The starting design is a 90-residue helical minibinder set against a HEPN domain-containing protein from the TACK group.

Target: MLDYNEFDRWFKSAKLTLESAKHDVSGGFYNWACFKSQQAAEFAVKAYFYGIGQPKTGHTISSLLNLLNAPQDLIDKAKYLDKLYVPTRYPDVWEEETPAYYYTKKEAEEAIKYAEEIIKYVEELWRMLSQKEKEREER

Starting design: MKKKSKEELFEEFEELEEEFEEALEELAEKAVKKGVSEQKLSNYMFKLFLKYQEELKEVFGDDDDFGFDFMLFMLEFEEIFHKYVKEANQ

Helices 2 and 3 of the binder make most of the contacts. On helix 2, Phe46 and Phe49 rest against the target's Trp32 and Phe35, while helix 3 lays Phe68, Met71 and Leu75 along the neighboring helical surface. Helix 1 reaches a target loop bearing Trp94. All structures and outcomes here are computed predictions, with binding judged by a model's score for the interface. Each variant mutates the best binder so far, called the parent sequence.

## Variant 1: E38M, F49L

Binder Glu38 lies against target Phe29, and binder Phe49 against Trp32 and Phe35. With both mutated, the modelled interface deteriorates sharply, and no reliable pose emerges. Leucine may be too small to replace a ring between two aromatics, though E38M could also be responsible.

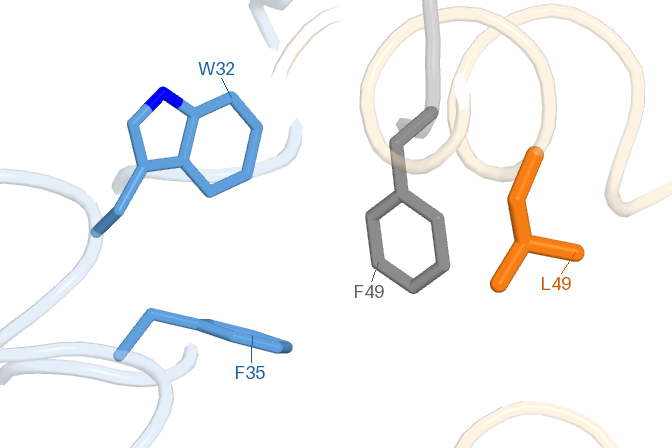
F49L beside target Trp32 and Phe35, with the old side chain in gray, the new one in orange and target residues in blue. The close-ups each come from a single predicted structure, whose polar contacts are dashed; the description keeps to bonds found in a majority of the models.

## Variant 2: E38M, F68L

E38M returns, paired with a mutation of helix 3's Phe68, which touches target Arg9, Trp10, Ser13 and Phe43. This variant scores far below the parent sequence and cannot be placed with confidence. Branched leucine might fit that site poorly, but E38M, common to both variants so far, is equally suspect.

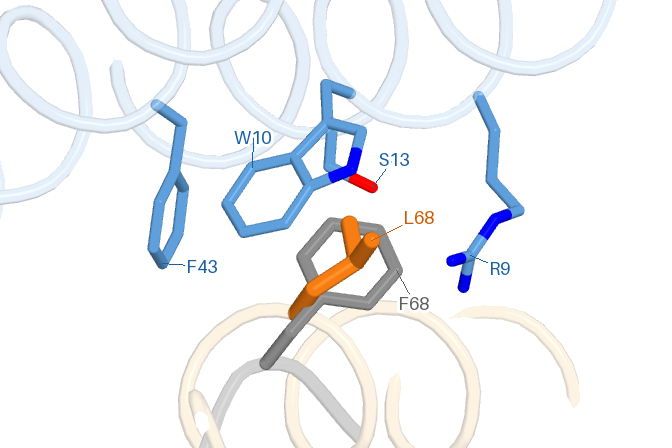
F68L with target Arg9, Trp10, Ser13 and Phe43.

## Variant 3: V36K, Y44A

Val36, in a binder loop, has no lasting target contact, while Tyr44 on helix 2 meets target Val93 and Trp94. The modelled interaction gets stronger, and both mutations are carried forward. Ala44 keeps both of the tyrosine's partners, and the binder's new Lys36 also reaches Trp94. Removing bulk may let the target loop settle closer, with the lysine's long carbon chain covering the indole ring.

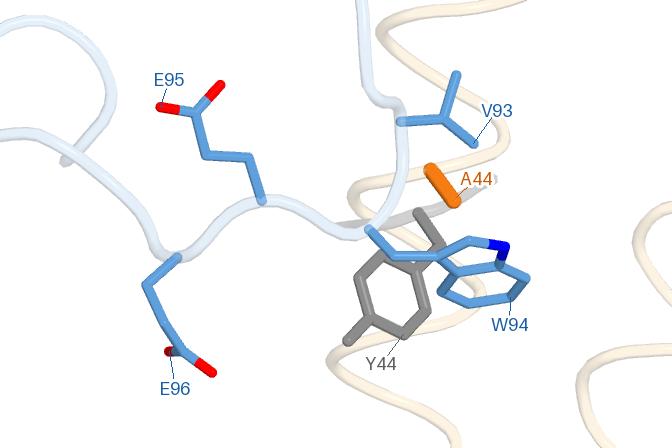
Y44A with the target loop from Val93 to Glu96.

## Variant 4: L27Y, L50F

On helix 1, Leu27 touches target Trp94; on helix 2, Leu50 touches target Phe35. The pair of mutations is predicted to destabilize the complex greatly. Phe50 still meets Phe35, but Tyr27 finds no steady partner, and binder Lys36 and Ala44 lose the target loop too. That pattern suggests the tyrosine disrupts the fit around Trp94.

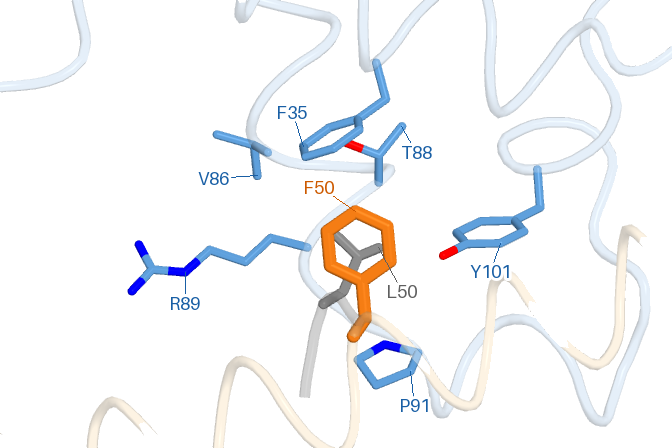
L50F with target Phe35, Val86, Thr88 and nearby residues.

## Variant 5: F46D, E78P

Binder Phe46 nestles among target Asn31, Trp32, Phe35 and Tyr101. Glu78 on helix 3 hydrogen-bonds to target Ser20 and pairs with target Lys36. The variant is far inferior by the score, with no trustworthy pose. Either mutation could explain this: aspartate puts a charge among aromatic rings, and proline interrupts a helix's backbone hydrogen bonds.

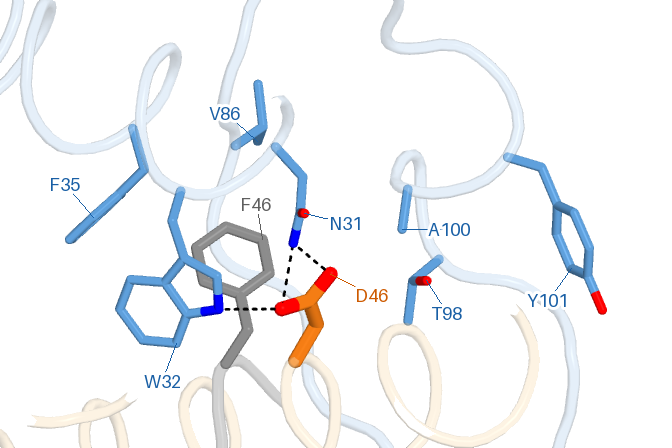
F46D amid target residues including Asn31, Trp32, Phe35 and Tyr101.

## Variant 6: K30R, Q53M

Helix 1's Lys30 leans on target Trp94, while helix 2's Gln53 only grazes target Phe35 and Gln39. The modelled interaction gets weaker. Arg30 now just brushes Trp94, and Met53 makes no steady contact. These small losses may contribute, though neither mutation is tested alone.

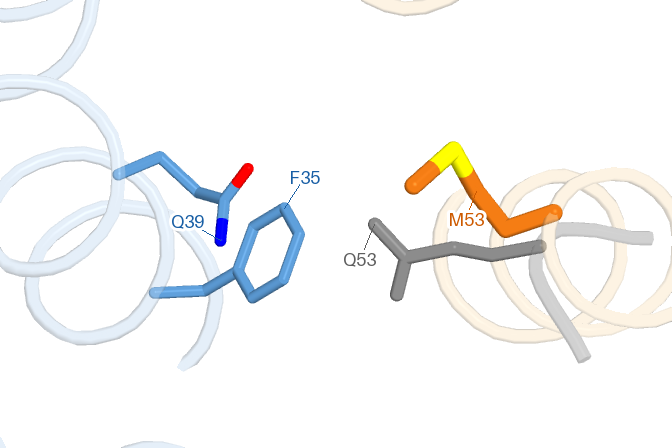
Q53M near target Phe35 and Gln39.

## Variant 7: A31I, A44I

Two binder alanines grow: Ala31, which skims target Trp94, and Ala44, which sits against Val93 and Trp94. The result scores well below the parent sequence. Ile31 has no stable contact, Ile44 loses Val93, and binder Lys36 trades Trp94 for a salt bridge with target Glu96. The branched side chains probably crowd the target loop.

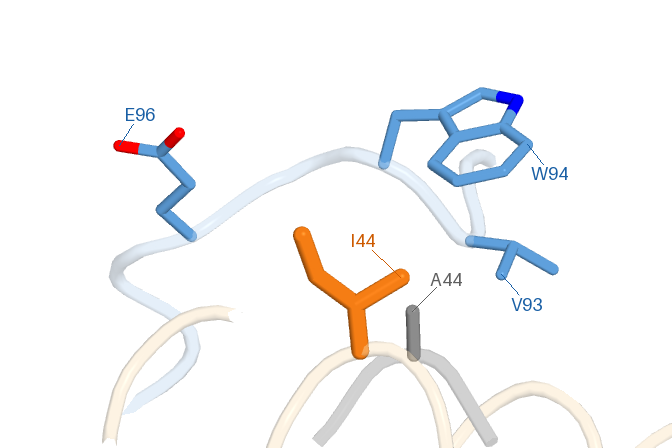
A44I with target Val93, Trp94 and Glu96.

## Variant 8: E38L, E79K

Both binder glutamates are now peripheral, with Glu38 brushing target Phe29 and Glu79 brushing His23. The modelled interface deteriorates. Leu38 does pack against Phe29, but Lys79 has no partner, and binder Asp69 and Met71 lose their hold on target Arg9 and Lys36, respectively. The added hydrophobic contact apparently cannot offset changes along helix 3.

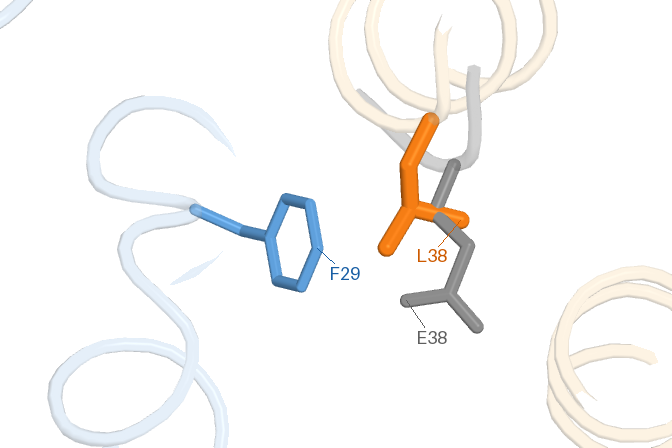
E38L beside target Phe29.

## Variant 9: Q39S, E78Y

Binder Gln39 rests on target Phe29. Binder Glu78 bonds with target Ser20 and Lys36, close to the like-charged Asp24. These mutations are predicted to destabilize the complex substantially. Ser39 hardly reaches Phe29, while Tyr78 turns to target Trp32, which binder Met74 no longer touches. The ring may displace useful packing, even though binder Glu79 takes over the polar bonds.

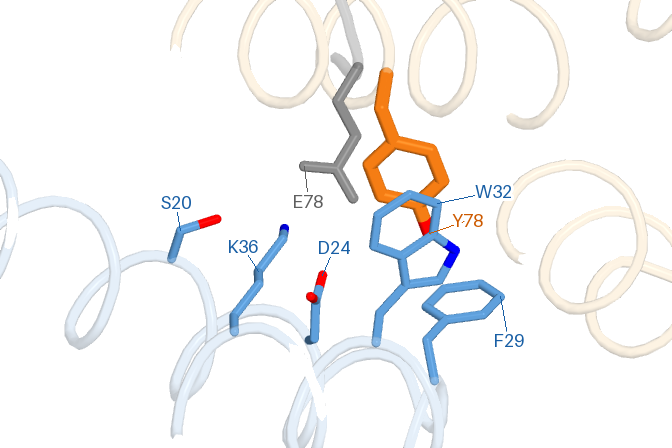
E78Y among target Ser20, Asp24, Phe29, Trp32 and Lys36.

## Variant 10: L27D, K30W, D64N, M71Y

Binder Leu27 and Lys30 both touch target Trp94. On helix 3, Asp64 forms a salt bridge with target Lys46, and Met71 lies against target Phe35, Lys36 and Phe43. The variant falls far below the parent sequence in score, and its placement is uncertain. A lost charge pair, a charge replacing leucine and two bulky new rings are all plausible causes.

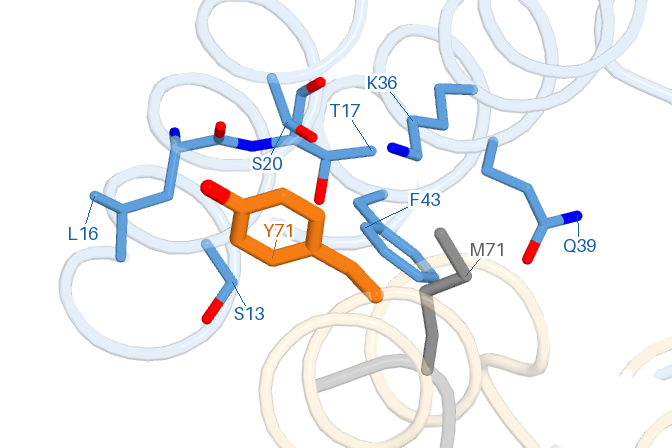
M71Y, with the variant laid onto the earlier design's pose, near target residues including Lys36, Gln39 and Phe43.

## Variant 11: D64S, L75A

Besides pairing with target Lys46, binder Asp64 touches Trp10. Further along helix 3, Leu75 covers target Thr17 and Lys36. The modelled interaction gets much weaker. Ser64 contacts target Tyr50 instead, Ala75 makes no lasting contact, and binder Asp65 and Phe68 lose partners as well. Shortening both side chains seems to loosen helix 3.

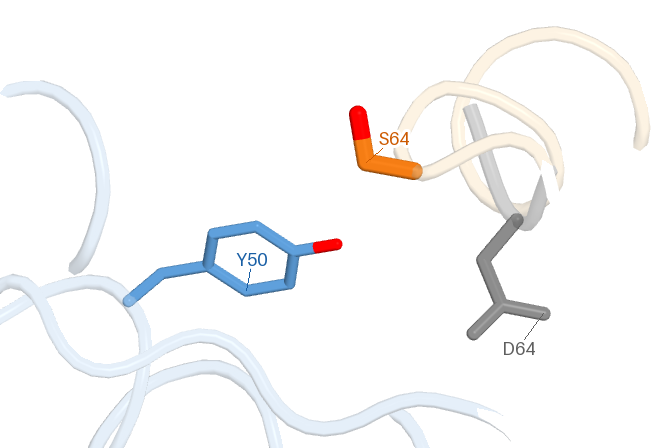
D64S beside target Tyr50, with the old binder laid onto the new pose.

## Variant 12: K47V, F68M

Lys47 on helix 2 touches target Val93 and hydrogen-bonds to the backbone of Glu95. Binder Phe68 occupies the site formed by target Arg9, Trp10, Ser13 and Phe43. The modelled interface improves greatly, making this the new parent sequence. Val47 still meets Val93 and Met68 keeps all the ring's partners, so the contacts do not explain the gain. Valine may suit the nonpolar loop surface, or flexible methionine may fit where leucine perhaps could not.

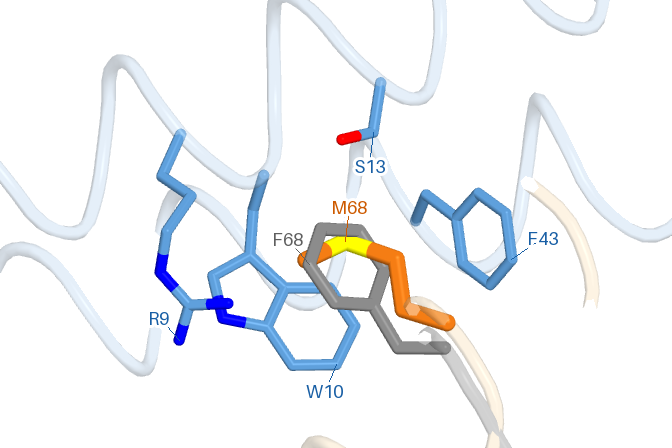
F68M with target Arg9, Trp10, Ser13 and Phe43.

## Variant 13: L50F, M74L, E78Q, K86R

Binder Leu50 touches target Phe35, and Met74 touches Trp32. Binder Glu78 still sits between the opposing charges of target Lys36 and Asp24, while binder Lys86 has no steady partner. The variant is superior by the score, and all four mutations are kept.

Phe50 spans target Phe35, Val86, Pro87 and Tyr90, a broader reach than it had alongside L27Y. Gln78 hydrogen-bonds to target Lys36 without bringing a negative charge near Asp24. Both changes could help, whereas Leu74 simply retains Trp32 and Arg86 stays free.

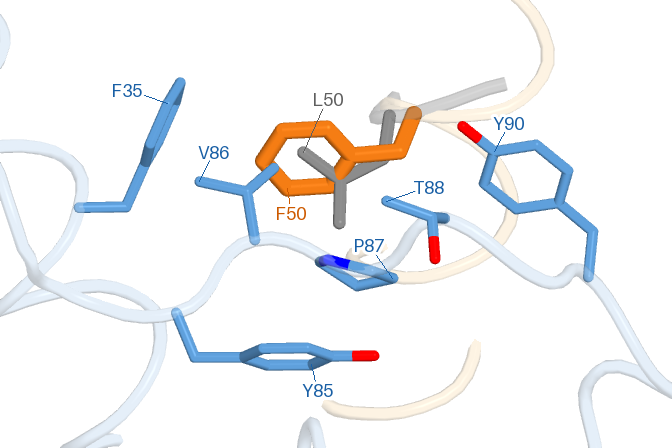
L50F with target residues including Phe35, Val86, Pro87 and Tyr90.

## Variant 14: L48M, D69F, L74I, Q78N

Binder Leu48 and Asp69 lightly touch target Val93 and Arg9, respectively. Binder Leu74 rests on Trp32, and Gln78 bonds to target Lys36. The modelled interface deteriorates markedly. Met48 stays marginal, Phe69 finds no partner and Asn78 keeps the hydrogen bond, but Ile74 leaves Trp32 for target Phe35, Gln39 and Phe43. That move hints at an unfavorable shift of helix 3.

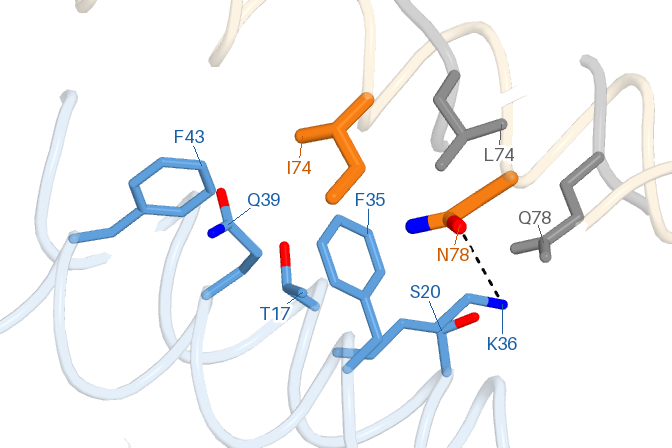
Q78N and L74I near target residues including Phe35, Lys36, Gln39 and Phe43, with the old binder laid onto the new pose.

## Variant 15: A31G, M45L

Binder Ala31 skims target Trp94, and Met45 on helix 2 skims Trp32. The variant scores about level with the parent sequence, which stays in place. Leu45 packs more fully on Trp32, and a few contacts appear elsewhere. They may add little, or glycine's low helix propensity may cancel their benefit.

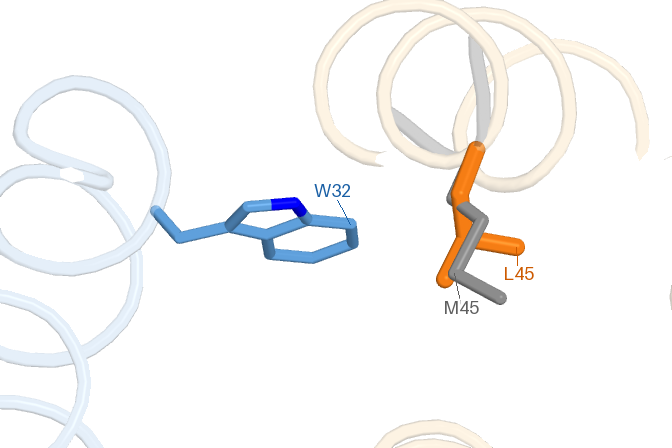
M45L beside target Trp32.

## Variant 16: K30E, Q53R

In the current parent sequence, Lys30 only grazes target Trp94, as Gln53 does Phe35. The modelled interaction is essentially unchanged, and neither mutation is kept. Glu30 packs against Trp94 and hydrogen-bonds to it, while Arg53 remains marginal. A hydrogen bond at the edge may be worth little when water could supply the same partner.

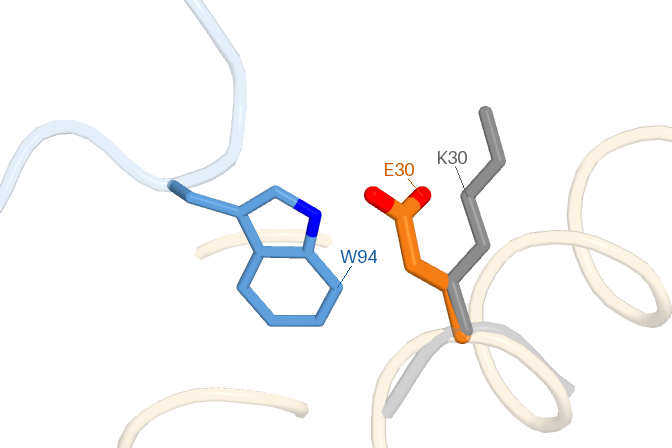
K30E beside target Trp94.

## Variant 17: A31G, K36V

A31G returns, this time with the binder's Lys36 reverting to valine. Ala31 brushes target Trp94, and the lysine packs against it. This variant is inferior by the score. Gly31 and Val36 both make only glancing contact with the ring. Since A31G cost nothing overall alongside M45L, losing the lysine's reach is the likelier cause.

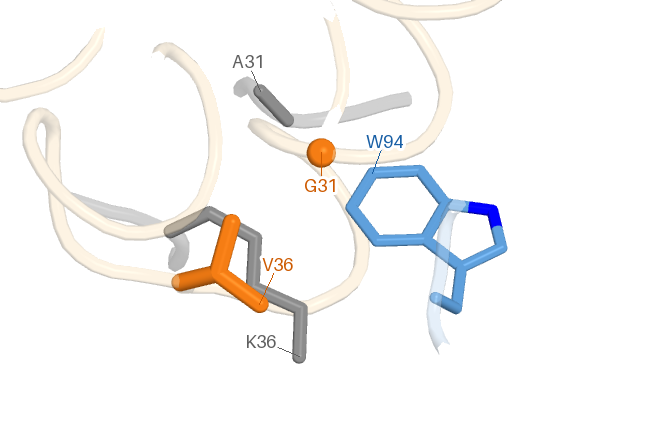
K36V and A31G around target Trp94.

## Variant 18: Q39K, Q53R, E54K, V85I

On helix 2, Gln39 touches target Phe29, Gln53 grazes Phe35 and Glu54 lies against Tyr90. Binder Val85 has no steady contact. The modelled interface holds roughly even, so the parent sequence is retained. Lys39 bonds to the backbone of target Gly28, Arg53 engages Phe35 and Tyr85, Lys54 keeps Tyr90, and Ile85 stays free. These positions seem to tolerate the new side chains without a net gain.

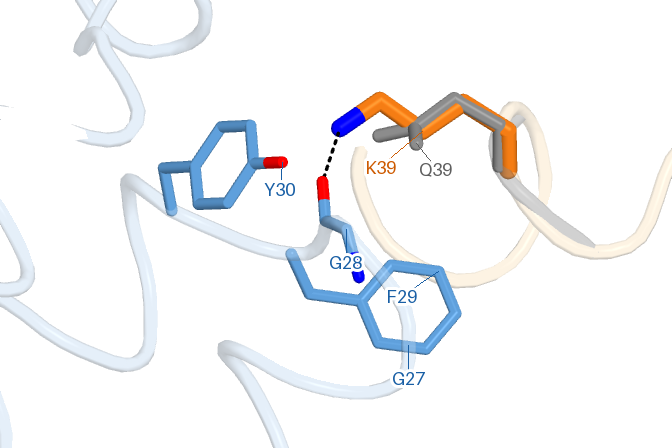
Q39K beside the target stretch from Gly27 to Tyr30.

## The final design

Variant 13 is the best overall, carrying V36K, Y44A, K47V, L50F, F68M, M74L, E78Q and K86R. It scores far above the starting design, and its interface is predicted with confidence.

Final design: MKKKSKEELFEEFEELEEEFEEALEELAEKAVKKGKSEQKLSNAMFVLFFKYQEELKEVFGDDDDFGMDFMLFLLEFQEIFHKYVREANQ

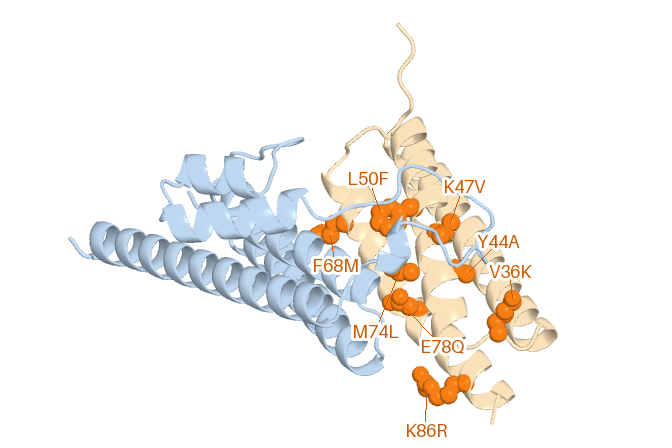
The final complex, with the target in pale blue, the binder in pale orange and side chains that differ from the start as orange spheres.

## What this target wants

The predictions favor a hydrophobic core around target Trp32 and Phe35, supplied by binder Phe46, Phe49 and Phe50, with Leu74 alongside. Against the target loop bearing Val93 and Trp94, they favor small side chains at binder positions 44 and 47, leucine at 27 and a long-reaching lysine at 36.

Along helix 3, the best-scoring design uses flexible methionines at 68 and 71 against target Phe43, and leucine at 75 over Thr17. Its Asp64 and Asp65 pair with target Lys46 and Arg9, while neutral Gln78 bonds to target Lys36 without repelling Asp24.

Because mutations came in groups, these preferences remain inferences. The predictions argue against extra bulk at binder positions 27, 31 and 44, charge in the aromatic core, proline or a large ring at 78, and trimming the side chains at 64 and 75. Added contacts at the rim bring little predicted benefit.